A binder for this site has to cover a patch of small and hydrophobic side chains, mostly on helices, while also accommodating the charged and polar groups around it. The target is a DUF4440 domain-containing protein from Alphaproteobacteria, and the binder is a nanobody. All structures and effects described here come from a structural model and remain unverified by experiment.

Target sequence: MRSTGARDHEELKRLNARINDAENRGDRVFLAAVLAPKFAFQRADPERTVDDAGTFLQKVAPGGERTIRVLKPIQLFNDRALVQCIVTQGGRDYHNLRLFVRRDEEWKLLAWANEPH

Starting nanobody: QVQLVESGGGLVQAGGSLKVSCAASGRLSDFSLIAWFRQAPGKEREFVSGIIHGSYKHYADSVKGRFTISRDNTKNTVSLQMDSLKPEDTAVYYCAAATRLPLGFLSSRRMDYWGQGTQVTVSS

The two are predicted to dock like this:
Amino acid sequence: MRSTGARDHEELKRLNARINDAENRGDRVFLAAVLAPKFAFQRADPERTVDDAGTFLQKVAPGGERTIRVLKPIQLFNDRALVQCIVTQGGRDYHNLRLFVRRDEEWKLLAWANEPH
Amino acid sequence: QVQLVESGGGLVQAGGSLKVSCAASGRLSDFSLIAWFRQAPGKEREFVSGIIHGSYKHYADSVKGRFTISRDNTKNTVSLQMDSLKPEDTAVYYCAAATRLPLGFLSSRRMDYWGQGTQVTVSS
């Protein structure tokens, strides 16, 4: 089934909000479902640590009070999408770059990097 | 077709230990989830433990701290070490696998492949 661009934009905006909520709740099961195989996350630390899916999930913990603002435009490339968002945590903003891929009509998070704003 | 074959079930006294193993005909790396479910008489199959995305270990609350899941890529097996067994752990234990992780993927209805099961009986 083919999705329209407007449907994809709304779906991705909603998915990124759900990811933010899941991180705050420590919902590792939901997050595991969102991650694509070969997921990689380059963190903002000085070492530029790159976590795979298992390591990311192990580090998820409840108690975060992240808020998220998804930036426009969301760039769509067939079955890929590039999303930028600002996540505020602990009074500090992080600029996030997330690459999503569509598999079986579901958007999955394949790659993620963030930096302090 | 993927085949999953369980082994290691048996009878054990409460407080004892048992290890069940699952041999897979396909590469374990081809599965986003490989898991153990169990089914007691008259009950639904329930999730026990799984390895998600090849490395993240997840446990049902009822077995956390007593059961340990492990993977041996050389033997292409996944095992469940069950310690401090209770009569309530009595069930048929099933190996299951999924290549995709849709939402709700810990439900038995979401698994792509099942083994035939191995009986674990814990006596008082």

Residues are numbered sequentially along each chain, not by an antibody scheme. Every substitution is in the binder, and each trial is compared with the parent sequence, the best design up to that point.

Trial 1. What is the verdict on S55R with L101M: a help, a hindrance, or neither?

Prediction: A major hindrance. In the parent, S55 in CDR2 grazes target G54, and the backbone of L101 in CDR3 hydrogen-bonds to target K108. The variant cannot be placed reliably, so neither substitution can be singled out.

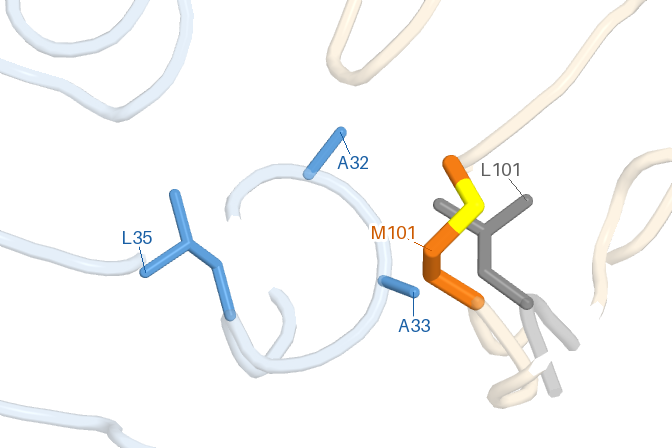
L101M beside target A32, A33 and L35, with the old side chain gray, the new one orange and target residues blue. Throughout, dashed lines are the polar contacts of just the one model drawn; the text counts only contacts that most of the models share.

Trial 2. Are Y56R and L106F bad news for binding?

Prediction: Yes, very bad news. Y56 in CDR2 lies against target R28, L57 and Q58, and L106 in CDR3 against target V29. The variant's position is uncertain. Arginine near target R28 may be repelled, though the bulkier F106 could also contribute.

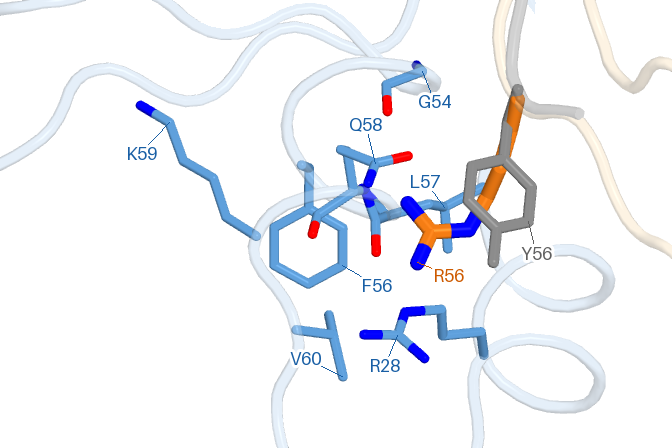
Y56R laid onto the parent's pose, near target R28, L57 and Q58.

Trial 3. After R100E, does the binder bind more or less avidly?

Prediction: Less avidly, it seems. This CDR3 residue trades a salt bridge with target D104 for one with target R103. Binder Y56 loses target Q58 and binder F105 loses target A32, while other contacts form with target A32 and A33. The new charge pairing apparently does not pay for the rearrangement.

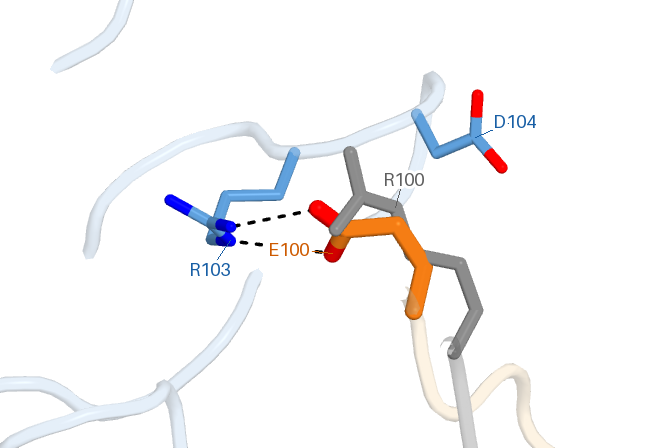
R100E with target R103 and D104.

Trial 4. Assume S55A and L103I are introduced. Does binding drop?

Prediction: Yes, steeply. A55 still skims target G54, and I103 in CDR3 meets target F30 as leucine does. These similar contacts do not explain the loss.

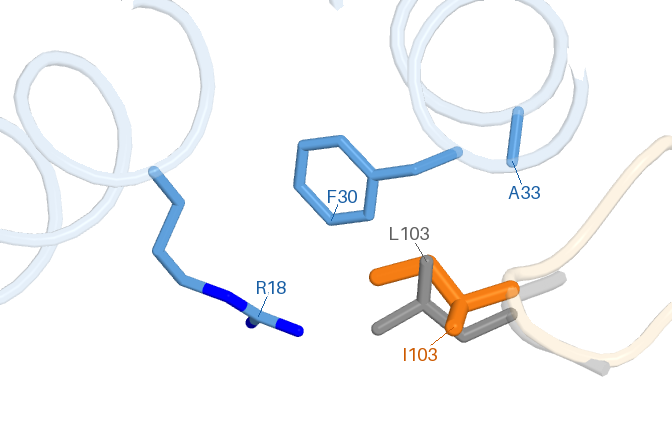
L103I with target R18, F30 and A33.

Trial 5. Is A98K a help, a hindrance, or neither?

Prediction: A major hindrance. Neither residue at this CDR3 position stays in touch with the target, and binder I52 even gains a contact with target A32. Any cost is probably indirect, perhaps through loop shape.

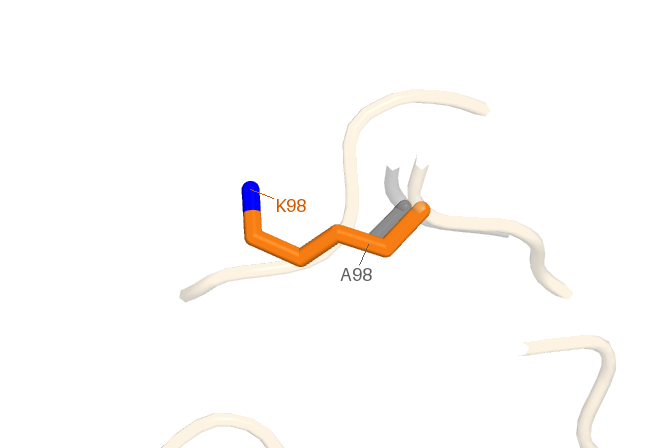
A98K, with no target residue close enough to draw.

Trial 6. Do S32F and L101I spell trouble for binding?

Prediction: Yes, binding weakens. F32 in CDR1 rests on target P37, which serine only brushes. I101 keeps the backbone bond to target K108 and adds target A33. Despite further gains, binder F105 loses its hold on target V29, A32 and A33, which may outweigh them.

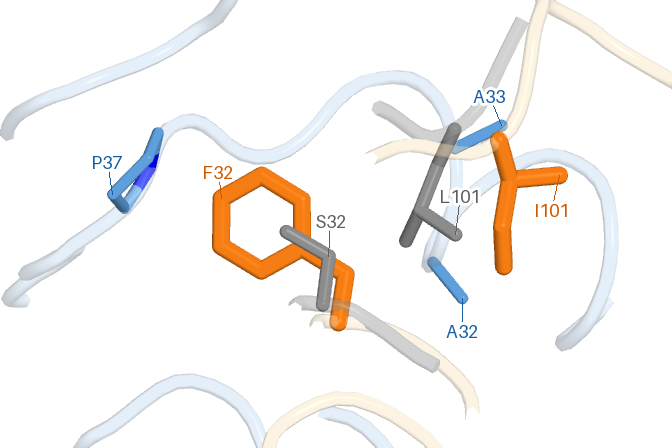
L101I and S32F with target A32, A33 and P37.

Trial 7. With H53Y and R100E, is binding more or less avid?

Prediction: More avid, it seems. H53 in CDR2 contacts target A32, L35 and A53 and hydrogen-bonds to the A32 backbone. The longer tyrosine keeps all this, reaches target P37 and L57, and adds a bond to the L35 backbone. E100 again switches from target D104 to R103. Since R100E alone is unfavorable, tyrosine appears to make the difference. Both substitutions enter the parent sequence.

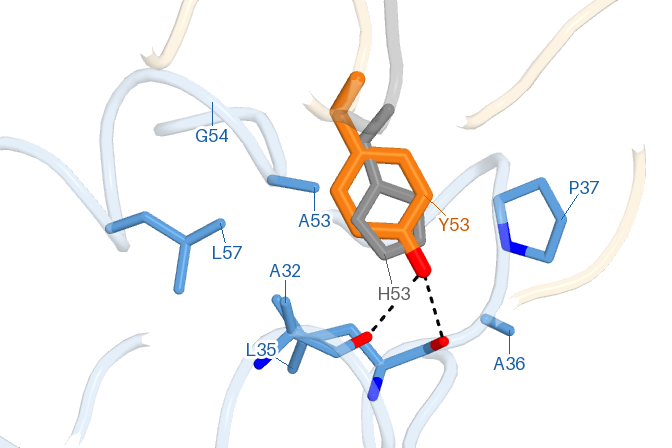
H53Y with target A32, L35, P37, A53 and L57.

Trial 8. Suppose T99R is introduced. Does binding fall?

Prediction: Yes, sharply. Neither threonine nor arginine makes a lasting target contact from this CDR3 position, so the interface offers no explanation.

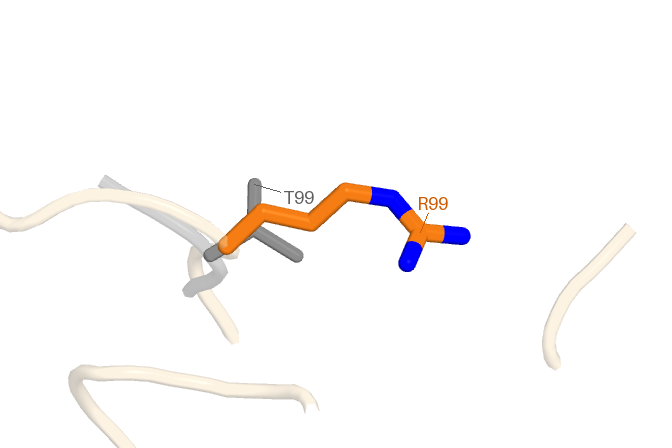
T99R, with no target residue close enough to draw.

Trial 9. Do Y56R and L103M help, hinder, or do neither?

Prediction: They hinder greatly. The parent's Y56 covers target R28, L57 and Q58, and its L103 meets target F30 and A33. The model finds no dependable placement for the variant. Y56R has now fared badly with different partners, which casts suspicion on it without isolating it.

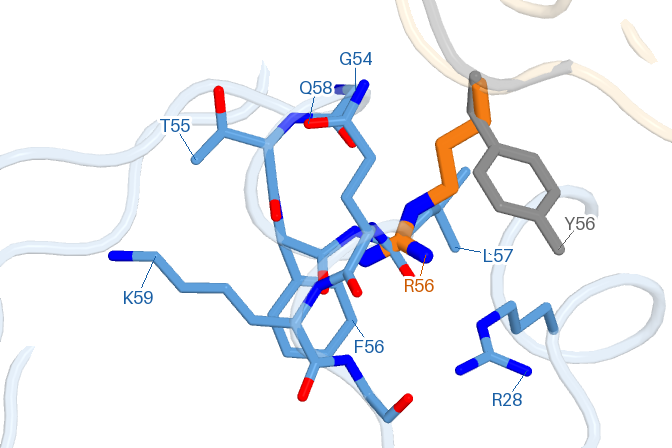
Y56R laid onto the parent's pose, near target R28, L57 and Q58.

Trial 10. Is M111Q bad news for binding?

Prediction: No, it is good news. Neither side chain holds a contact with the target, so the benefit of this more polar CDR3 residue may arise within the nanobody. Q111 joins the parent sequence.

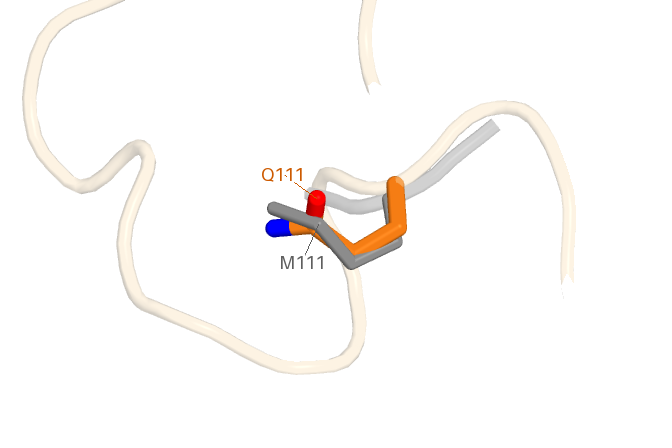
M111Q, with no target residue close enough to draw.

Trial 11. After L101I and L106I, is binding tighter or looser?

Prediction: Much looser, it seems. Residue 101 shifts from target A32 to A33, keeping its bond to target K108, and residue 106 lets go of target V29. Binder Y53 loses its hydrogen bond to target A32, and binder Y56 and F105 also lose contacts. Isoleucine branches closer to the backbone than leucine and may fit this loop poorly.

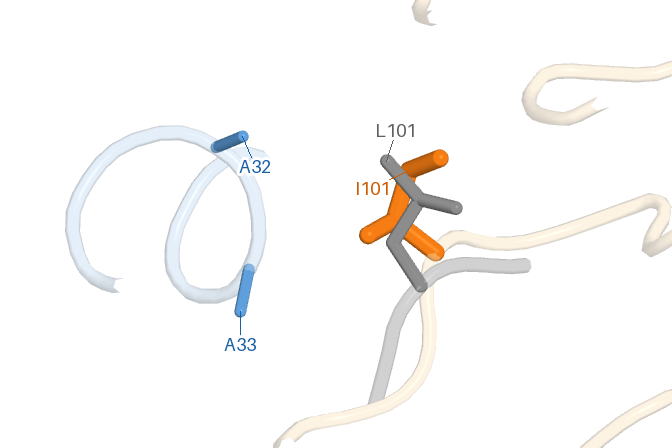
L101I with target A32 and A33.

Trial 12. Assume Y53D and H58I are made. Does binding decline?

Prediction: Yes, severely, and the binder's placement becomes uncertain. The pair removes the tyrosine bonded to the target backbone and the CDR2 histidine lying against target V29. A short, charged aspartate is probably a poor match for the hydrophobic surroundings of Y53.

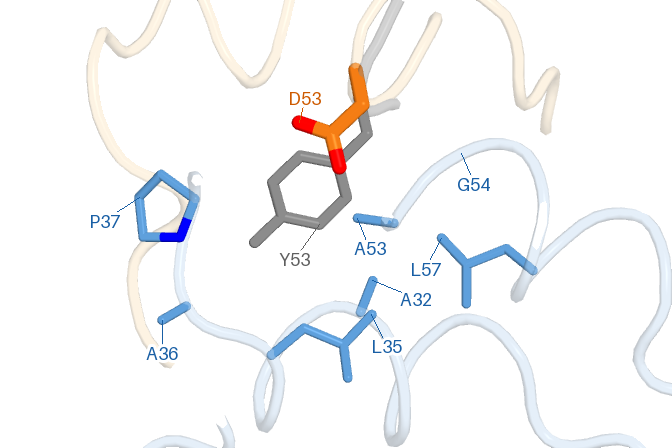
Y53D laid onto the parent's pose, near target A32, L35, A53 and L57.

Trial 13. What is the verdict on A98K with P102S?

Prediction: A help. K98 stays clear of the target. P102 in CDR3 brushes target A33, E106 and K108, and serine brushes only A33 and K108. Binder E100, however, settles against target P37 and R103. Removing proline may let the loop adjust, but A98K's earlier poor result comes from a different parent, so the credit cannot be assigned. Both are carried forward.

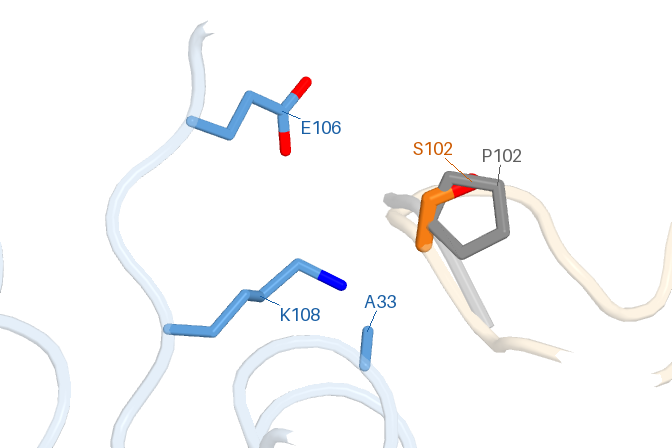
P102S with target A33, E106 and K108.

Trial 14. Does S107R harm binding?

Prediction: No, nor does it help appreciably. Neither residue at this CDR3 position engages the target steadily, and the parent keeps serine.

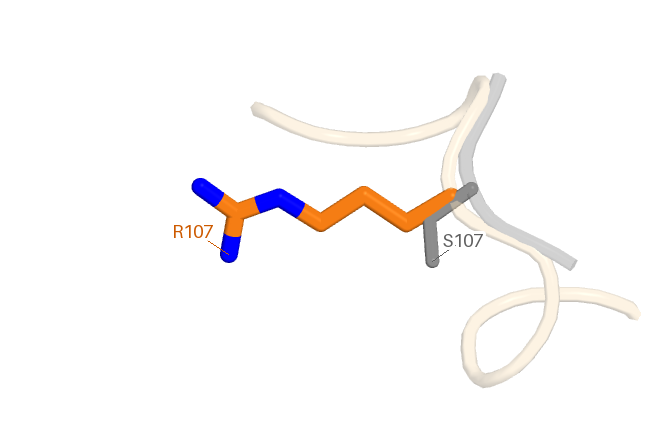
S107R, with no target residue close enough to draw.

Trial 15. After S55F and Y56F, does the binder hold on more or less avidly?

Prediction: Far less avidly, it seems. F55 leans on target Q58, which serine only grazes, while F56 keeps target R28 but loses L57 and Q58. Binder Y53 also parts from target L35, and binder L103 from target A33. Added bulk at 55 or the missing hydroxyl at 56 could be shifting CDR2.

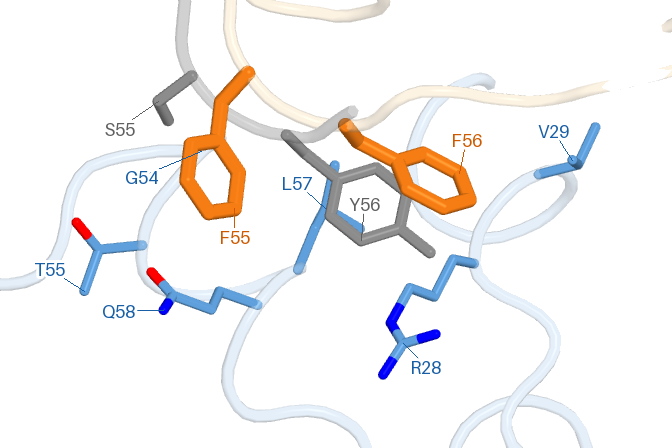
Y56F and S55F with target R28, L57 and Q58.

Trial 16. Suppose Y53L is introduced. Does binding drop?

Prediction: Yes, it drops. Leucine still meets target A32, L35 and A53, but loses L57 and the hydrogen bonds to the target backbone. Binder E100 and L103 lose contacts too. Hydrophobicity alone appears unable to replace tyrosine's reach and hydroxyl.

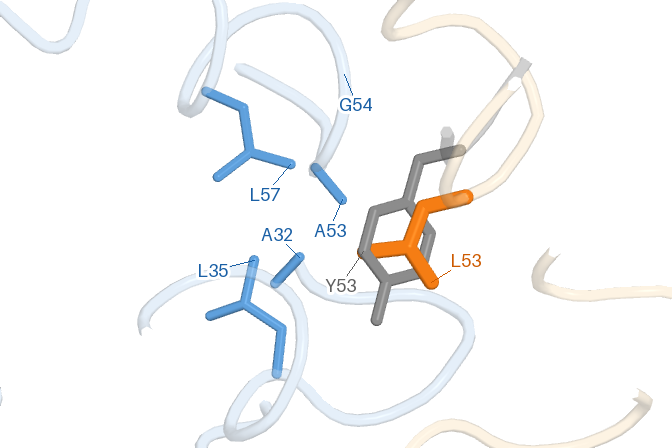
Y53L with target A32, L35, A53 and L57.

Trial 17. Are S55T and E100Y a help, a hindrance, or neither?

Prediction: Neither, really. Residue 55 gains a backbone hydrogen bond to target Q58. Y100 lies against target P37, R103 and K108, giving up the salt bridge to R103 but removing a negative charge near target D104. These effects may cancel, and the parent stands.

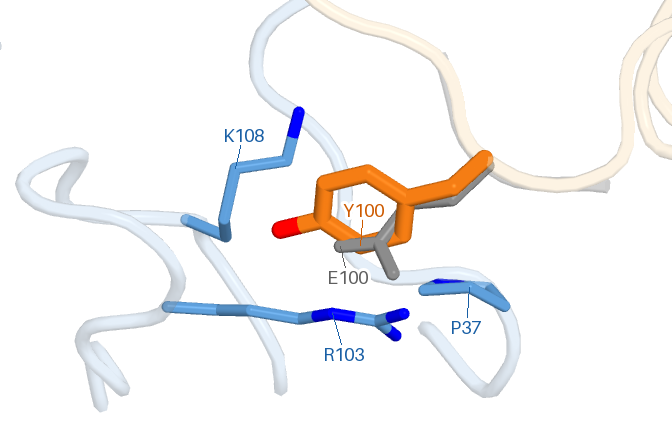
E100Y with target P37, R103 and K108.

Trial 18. Are Y53D and F105M bad news for binding?

Prediction: Yes, very bad news. D53 retains only target A53, without tyrosine's hydrogen bonds. M105 in CDR3 keeps target V29 and A33 but loses A32. Binder Y56 and E100 also shed contacts. The outcome fits the other replacements of Y53, although F105M may share the blame.

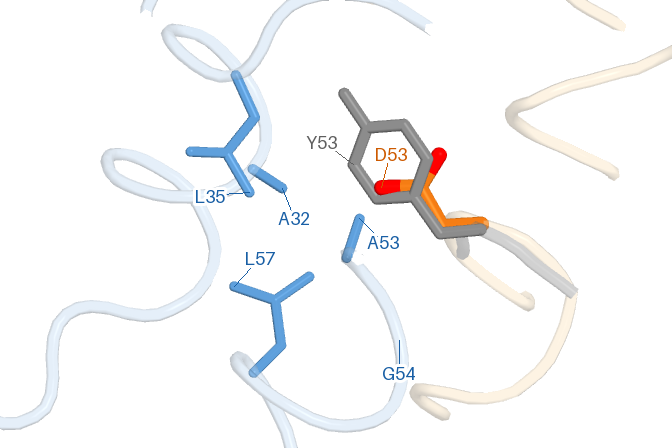
Y53D with target A32, L35, A53 and L57.

The best design comes from trial 13 and carries H53Y, A98K, R100E, P102S and M111Q. It is predicted to bind far better than the starting nanobody, with a confidently modelled interface.

Final sequence: QVQLVESGGGLVQAGGSLKVSCAASGRLSDFSLIAWFRQAPGKEREFVSGIIYGSYKHYADSVKGRFTISRDNTKNTVSLQMDSLKPEDTAVYYCAAKTELSLGFLSSRRQDYWGQGTQVTVSS

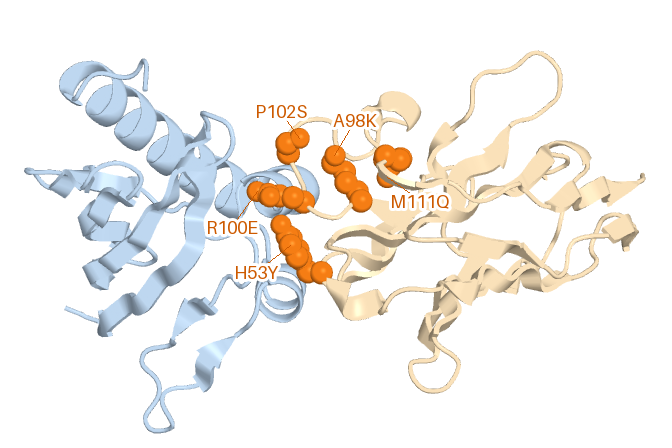
The final complex, with the target pale blue, the binder pale orange and side chains that differ from the start as orange spheres.

The predictions favor tyrosine at binder position 53, where it can cover target A32, L35, A53 and L57 while hydrogen-bonding to the backbone. They also favor keeping binder Y56 against target R28, L57 and Q58, and binder H58 against target V29. In CDR3, hydrophobic L101, L103, F105 and L106 cover target V29, F30, A32 and A33, and the L101 backbone bonds to target K108. Binder position 100 appears more flexible: glutamate serves alongside Y53, as does tyrosine when paired with T55.

Designs are predicted to suffer with leucine or aspartate at binder position 53, arginine at 56 or 99, or isoleucine or methionine in place of the CDR3 leucines, although most of these are tried only in pairs. Positions with little or no target contact matter too: the predictions favor Q111, and K98 together with S102, but not K98 alone in the starting sequence.